# Side-chain changes in a minibinder for a Clytia DUF4806 protein

The target is a DUF4806 domain-containing protein from Clytia hemisphaerica.

Target sequence: KEGTQERPSSSKNKDQYPLSEAAFQRKMVKLLLDSKSEIRKNNRQHAENLYNRGAPAKCTTIEQLLQFEKKLDNQEEYNKLIDLFMTVGGKDLRLVIRRMLQLITTNEVLSCINWDGNGDKISFNKKLKNIFQALVACASQKFKTTQENVKTKLQLVLKDAPDREGGL

Starting binder: DSDDDDDDNLKQNIKILKRLKKQIIQIYNYDEKEMEKARGAGGGERERAIKIGKKYLKFIKKFLKEYFFDLFN

Predicted structure:
Amino acid sequence: KEGTQERPSSSKNKDQYPLSEAAFQRKMVKLLLDSKSEIRKNNRQHAENLYNRGAPAKCTTIEQLLQFEKKLDNQEEYNKLIDLFMTVGGKDLRLVIRRMLQLITTNEVLSCINWDGNGDKISFNKKLKNIFQALVACASQKFKTTQENVKTKLQLVLKDAPDREGGL
Amino acid sequence: DSDDDDDDNLKQNIKILKRLKKQIIQIYNYDEKEMEKARGAGGGERERAIKIGKKYLKFIKKFLKEYFFDLFN
């Protein structure tokens, strides 16, 4: 009844049947990839909604962050973190790493952490391995980068945490 | 309340996969229907269509199993 709006060539009747082998392969691959993309989008939106709907506040203490890290030993929890991190945008790696970390904790907590644990700080390298793995996995999809480069930028983000809002 | 949200997400993803299954079956039925219109068009046409279908079913089953677990087994 409604839908008098014309849209040429959007109908499934465009294809000639029976399909050639190449046409069939293309159509099947397209459907599979579109469905995979839709599921990934849905999972990303779900993770955003959980975060935005008044889920428990970010980790505001180092103990909360360490407890969060331990939960990530569970693959399902780890996958949720990956989905959350994949929602983060940004033009360069350092900004994206900072934004990913700020989704799960505060600058105050980050001020208490460095890579090696020097100066009475908590070692990211030793105590936050799951979080680091998630950063690398997501950053590598976004920037075609290496784990070493992610580590280097992470160190800069941690060094700057005291100078940011809420930093110690 | 997080268990309810996870259930809703799972239900939505299952709905997407059911739609995919329906679309694949629909395309297969269109191919088979057009082969039927050829109607005893020698074994060559029918044999070629069956060969293509089997090849694609094998490919699709492998792809779905690897990416969508065993939802379609």
């Amino acid at each position: 009844k409604e839908g008098t709006q014309e849209r040429p060539s959007s109908s499934k009747n465009k294809d000639q049947y029976p399909l050639s082998e190449a046409a069939f392969q293309r159509k099947m691959v397209k459907l599979l990839l579109d469905s995979k993309s839709e599921i990934r989008k849905n999972n990303r939106q779900h993770a955003e909604n959980l975060y935005n709907r008044g889920a428990p506040a970010k980790c505001t203490t180092i103990e909360q962050l360490l407890q969060f890290e331990k939960k990530l030993d569970n693959q399902e929890e780890y996958n949720k973190l990956i989905d959350l991190f994949m929602t983060v945008g940004g033009k360069d790696l350092r900004l994206v790493i900072r934004r990913m970390l700020q989704l799960i904790t505060t600058n105050e907590v980050l001020s208490c952490i460095n890579w090696d644990g020097n100066g009475d700080k908590i070692s990211f390298n030793k105590k936050l391995k799951n979080i680091f793995q998630a950063l690398v996995a997501c950053a590598s999809q976004k920037f075609k980068t290496t784990q070493e480069n992610v580590k280097t930028k992470l160190q800069l983000v941690l060094k700057d945490a005291p100078d940011r809002e809420g930093g110690l | 309340d997080s268990d309810d949200d996870d259930d809703d997400n799972l239900k939505q993803n299952i709905k997407i996969l059911k739609r995919l299954k329906k679309q694949i079956i629909q395309i297969y039925n269109y191919d088979e229907k057009e082969m039927e219109k050829a109607r005893g068009a020698g074994g060559g046409e029918r044999e070629r269509a069956i060969k293509i279908g089997k090849k694609y079913l094998k490919f699709i089953k492998k792809f779905l199993k690897e990416y969508f677990f065993d939802l379609f087994n």

All structures and binding outcomes here are computed predictions, not measurements.

## Design 1: L20E, Y30L, E34F

All three changes lie in the binder's first helix. The starting binder has no reliable pose, so the old residues have no assignable partners.

Predicted affinity falls, and the starting binder remains the incumbent. The variant also lacks a reliable pose, leaving no contacts to explain the drop.

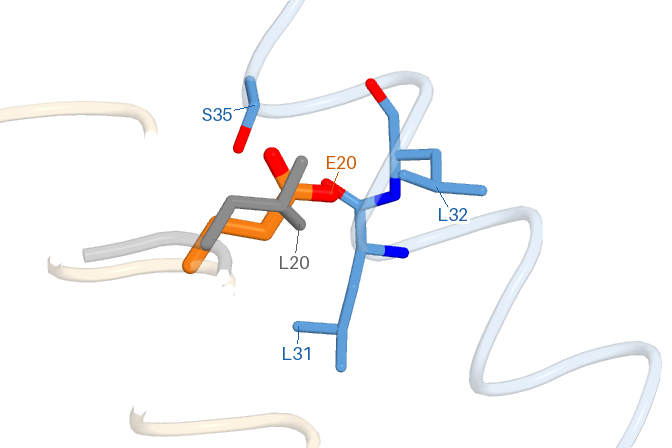
L20E near target L31, L32 and S35, with the old side chain gray, the new one orange and target residues blue. These views use one predicted model apiece and draw its polar contacts as dashes; the discussion ignores those that don't recur across predictions.

## Design 2: Q12K, Q23E

Two glutamines in helix 1, neither with a known partner, become charged residues.

Predicted affinity rises, making this the incumbent. A credible pose appears, with K12 grazing target N42 and E23 grazing target L31. Such light contacts do not explain the gain, and neither change can be credited alone.

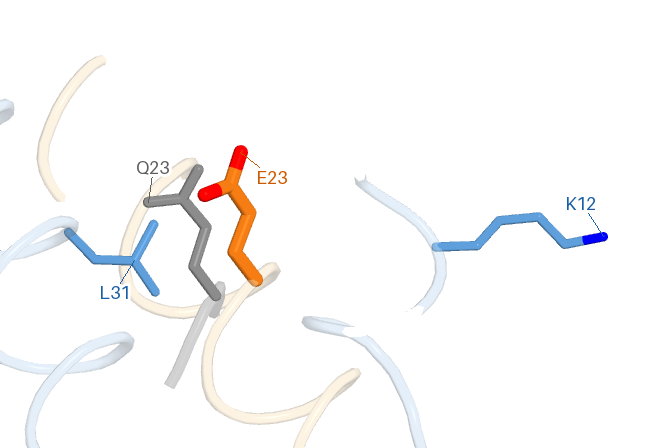
Q23E beside target K12 and L31.

## Design 3: K12T, I27W

Both positions are in helix 1. Binder K12 only brushes target N42, while I27 rests against target K27 and M28.

The pair brings a steep fall in predicted affinity and is discarded. The pose becomes unreliable. Tryptophan may be too bulky for the space isoleucine fills, though losing K12 could also contribute.

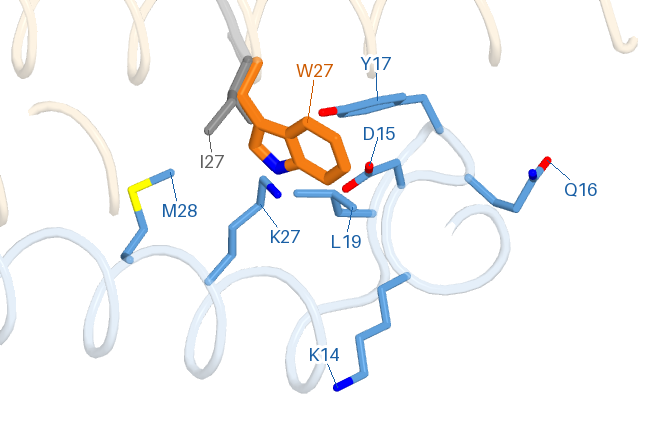
I27W overlaid on the earlier pose, near target Y17, L19, K27 and M28.

## Design 4: D6E, I24A, I52V

In helix 1, D6 lies against target H46 and hydrogen-bonds to it, and I24 contacts target M28. I52, in helix 2, has no consistent partner.

Predicted affinity falls sharply, so the incumbent stands. The variant cannot be placed with confidence. The longer glutamate might misalign the hydrogen bond, and alanine might leave a gap at target M28, but these effects are not separated.

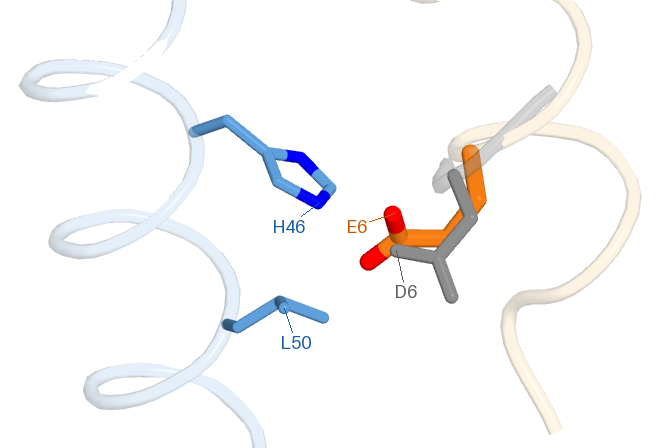
D6E overlaid on the earlier pose, with target H46 and L50.

## Design 5: K12H, Y67F

Histidine replaces the lysine that skims target N42. In helix 2, Y67, which leans on target K36, loses its hydroxyl.

Predicted affinity falls a long way, and neither change is kept. Again there is no dependable pose. Designs 3 and 5 both remove K12, which hints at a role for it, but each carries a second change.

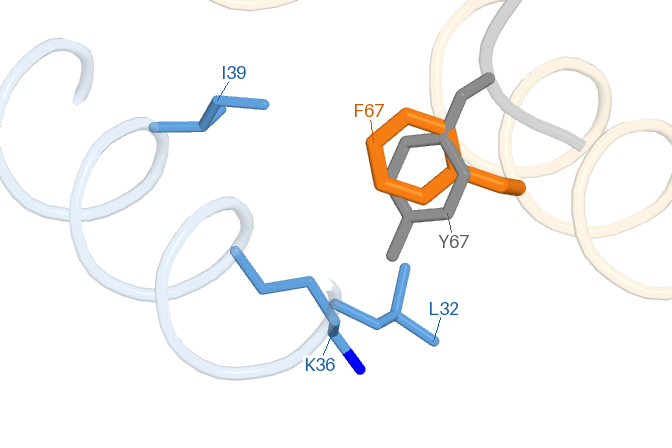
Y67F overlaid on the earlier pose, with target L32, K36 and I39.

## Design 6: K55R, Y67L, L71I

These changes are all in helix 2. K55 lies against target F24 and Y67 against target K36, while L71 makes no lasting contact.

With these three, predicted affinity rises and the design becomes the incumbent. R55 keeps the F24 contact, forms a salt bridge with target E21 and hydrogen-bonds to the target's L19 backbone. L67 meets target L32 as well as K36, and I71 reaches target I39. Elsewhere, binder D7 pairs with target R99 and K12 settles against target N42, while binder L17 leaves I39.

Branched aliphatic side chains plausibly suit this nonpolar stripe of the target helix, and arginine offers more hydrogen-bond donors than lysine. Position 67 evidently can do without a hydroxyl.

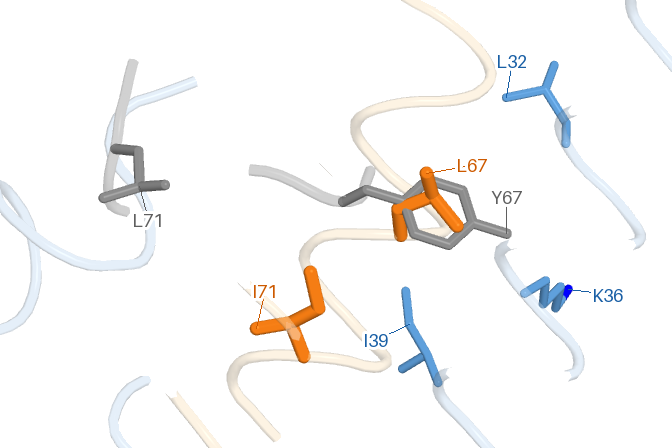
Y67L and L71I with target L32, K36 and I39, the old binder overlaid on the new pose.

## Design 7: Y28A, G40K

Neither Y28 in helix 1 nor G40 in the connecting loop has a steady target partner.

Predicted affinity falls, and Design 6 stays the incumbent. The new residues also stay clear of the target. Binder F59 loses target M28, while Y56 gains target Q25 and F63 gains target L33 and K36. The cost may be indirect, through altered binder packing or a less flexible loop.

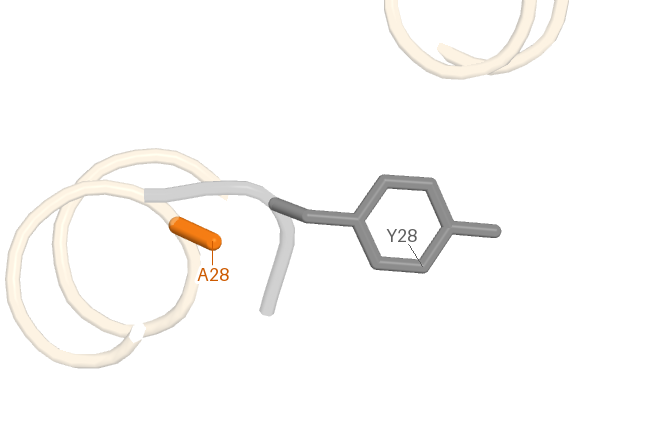
Y28A, with no target residue near enough to be drawn.

## Design 8: D5P, E32F

Near the start of helix 1, D5 forms a salt bridge with target R53. E32, farther along, has no regular contact.

The result is a rise in predicted affinity, and both changes carry forward. P5 gives up the salt bridge and just brushes target H46, while F32 finds no partner. Binder L67 now also reaches target S35 and I39. Proline often suits a helix's first turn, so better seating is possible, but the changed residues' own contacts do not explain the gain.

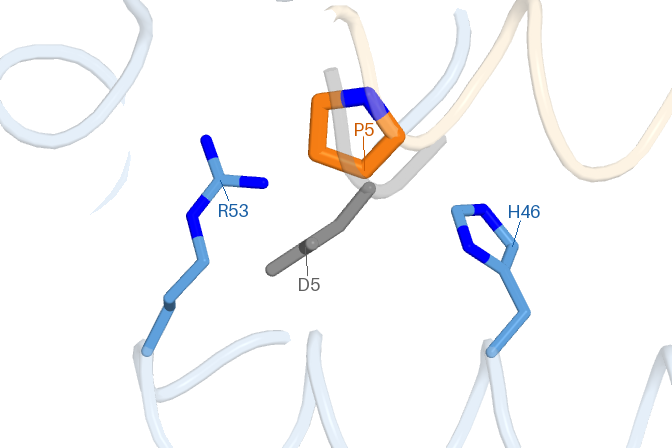
D5P with target H46 and R53.

## Design 9: E34L, F69D

E34 in helix 1 lies against Y17 and P18 of a target loop. F69 in helix 2 has no consistent target contact.

Predicted affinity falls heavily, leaving Design 8 in place. L34 only grazes Y17, binder D31 loses target L19, and D69 gains no partner. Leucine may fit this loop less well than glutamate, or the charge at 69 may disturb the binder's fold.

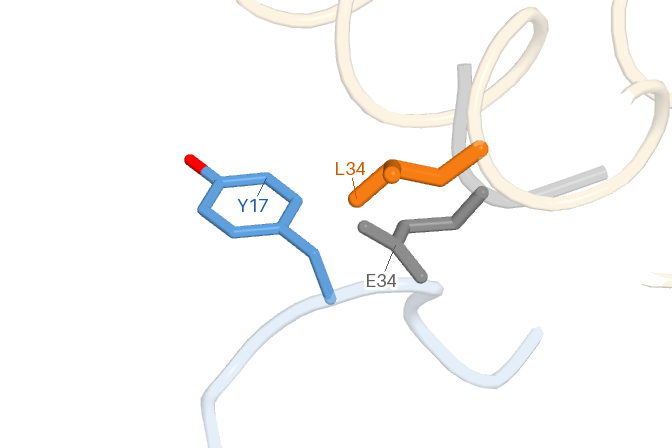
E34L beside target Y17, the old binder overlaid on the new pose.

## Design 10: A41G, F63L, D70F

A41 sits in the loop without a steady partner. In helix 2, F63 contacts target L32, and D70 makes a salt bridge with target R40 and a backbone hydrogen bond to target N43.

Predicted affinity rises, and this design takes over as incumbent. F70 trades those polar links for packing against target K36, I39 and R40. L63 shifts to target M28, and G41 remains free. Binder I24 gains M28 and A38 gains target P18. Y56 picks up the hydrogen bond to the target's L19 backbone as R55 loses it, along with F24, and binder K12 loosens from target N42.

Lysine and arginine have long nonpolar stems, which with I39 could make a good bed for a ring. The gain still belongs to all three changes together.

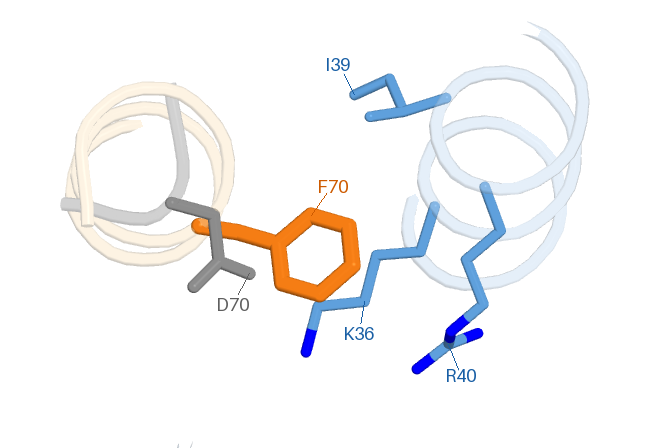
D70F with target K36, I39 and R40, the old binder overlaid on the new pose.

## Design 11: N29A, Y56G

N29 in helix 1 has no stable partner. Y56 in helix 2 lies against target E21 and F24 and hydrogen-bonds to the backbone of target L19 and E21.

A large fall in predicted affinity follows, and the incumbent is retained. G56 hardly reaches F24, and A29 makes no steady contact. Binder D31 loses target Y17 and L19, and A38 loses target P18, which M35 now contacts. Removing the tyrosine probably frees an anchor for this loop, and glycine may also weaken the helix.

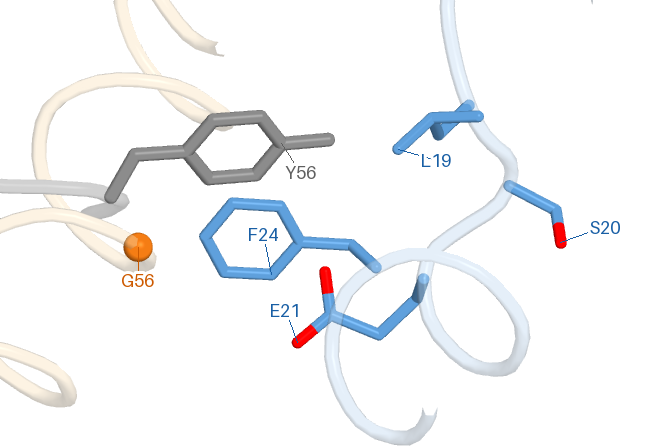
Y56G with target L19, S20, E21 and F24.

## Design 12: Q26S, M35R

In helix 1, Q26 lacks a regular partner and M35 lightly touches target P18.

Predicted affinity is essentially unchanged, so the incumbent stays. S26 skims target P8. R35 lies against P18 and hydrogen-bonds to the target's L19 backbone, but binder D31 loses L19 and A38 loses P18. The gains and losses may cancel.

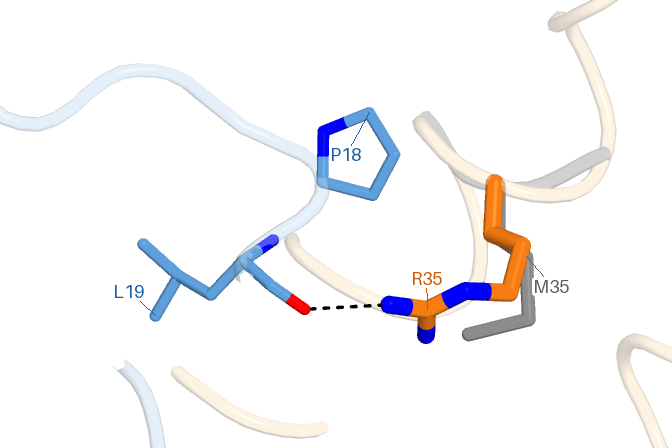
M35R with target P18 and L19.

## Design 13: I16V, M35R

M35, lightly touching target P18, again becomes arginine. This time it is paired with shortening I16, which contacts target S35, E38 and I39 from helix 1.

Predicted affinity holds level, and the changes are not adopted. V16 keeps all three partners, suggesting that the extra carbon is dispensable. R35 repeats its exchange of contacts with D31 and A38. New polar links from binder D6, E23 and Y56 to target R99, S10 and S20, respectively, bring no net benefit.

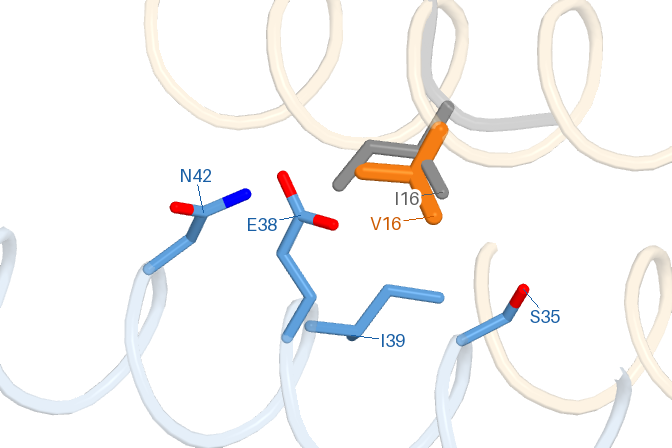
I16V with target S35, E38, I39 and N42.

## Design 14: Y56K, F59L

Two aromatics in helix 2 are replaced. Y56 contacts target E21 and F24 and bonds to the target backbone at L19 and E21. F59 covers target Q25, M28 and V29.

There is little movement in predicted affinity, and the incumbent remains. K56 preserves the packing and the L19 bond, while L59 contacts target F24, Q25 and M28. Binder I52 gains target E21 and D6 gains target R99, but D31 loses target P18 and L19. Unlike glycine, lysine has a long stem and a hydrogen-bond donor, which may let it stand in for tyrosine.

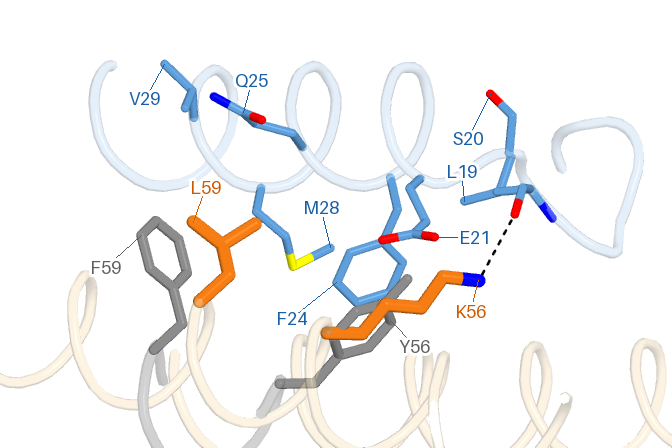
Y56K and F59L with target L19, E21, F24, Q25, M28 and V29.

## Design 15: I16V, E23K

In helix 1, I16 sits against target S35, E38 and I39, and E23 grazes target L31.

Predicted affinity stays about the same, and neither change is kept. V16 again retains its partners, while K23 lies more fully against L31. The tolerated reversal suggests that a negative charge at 23 is not essential.

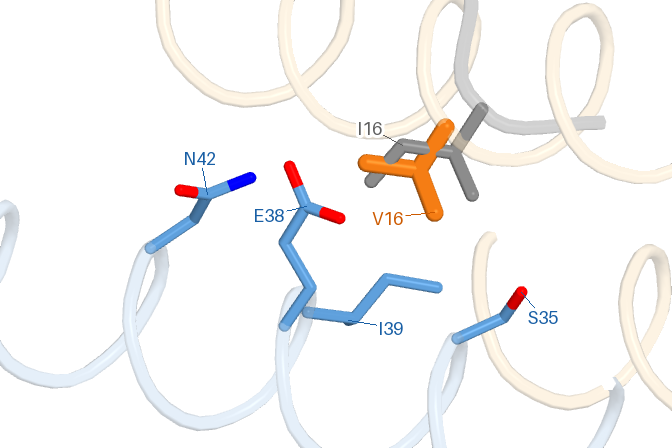
I16V among target S35, E38, I39 and N42.

## The final design and what the target wants

Design 10 is the best overall, with a confidently modelled interface and predicted affinity far above that of the starting binder. It carries D5P, Q12K, Q23E, E32F, A41G, K55R, F63L, Y67L, D70F and L71I.

Final binder: DSDDPDDDNLKKNIKILKRLKKEIIQIYNYDFKEMEKARGGGGGERERAIKIGKRYLKFIKKLLKELFFFIFN

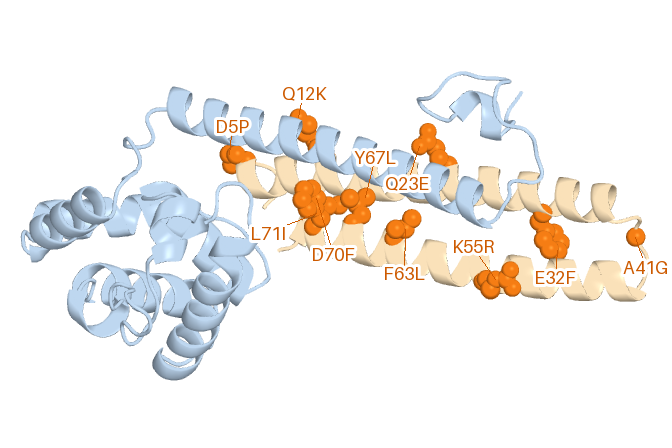
The final complex, with the target pale blue, the binder pale orange and side chains that differ from the start as orange spheres.

The predictions favor nonpolar coverage of the target helix from F24 through M28 and L32 to I39. The binder supplies it with aliphatic I16, L20, I24, I27, I60, L63, L67 and I71, plus F59 and F70. Valine is tolerated at 16 and leucine at 59.

At the target's Y17 to E21 stretch, the predictions favor a long side chain that can donate a hydrogen bond at binder position 56, with D31 and E34 retained against the loop. Salt bridges join binder R19, R55 and E66 to target E38, E21 and K36, respectively. Farther along, binder D6, N9 and N13 provide hydrogen bonds to the target's N42, N43 and H46 patch.

The changes to avoid, each tested only alongside others, are glycine at 56, alanine at 24, tryptophan at 27, glutamate at 6 or 20, and hydrophobic replacements at 34. Replacing K12, Y28, G40 or F69 also calls for caution despite their sparse target contacts. Extra polar contacts do not guarantee higher predicted affinity, and the favored designs twice give up a salt bridge while gaining nonpolar packing.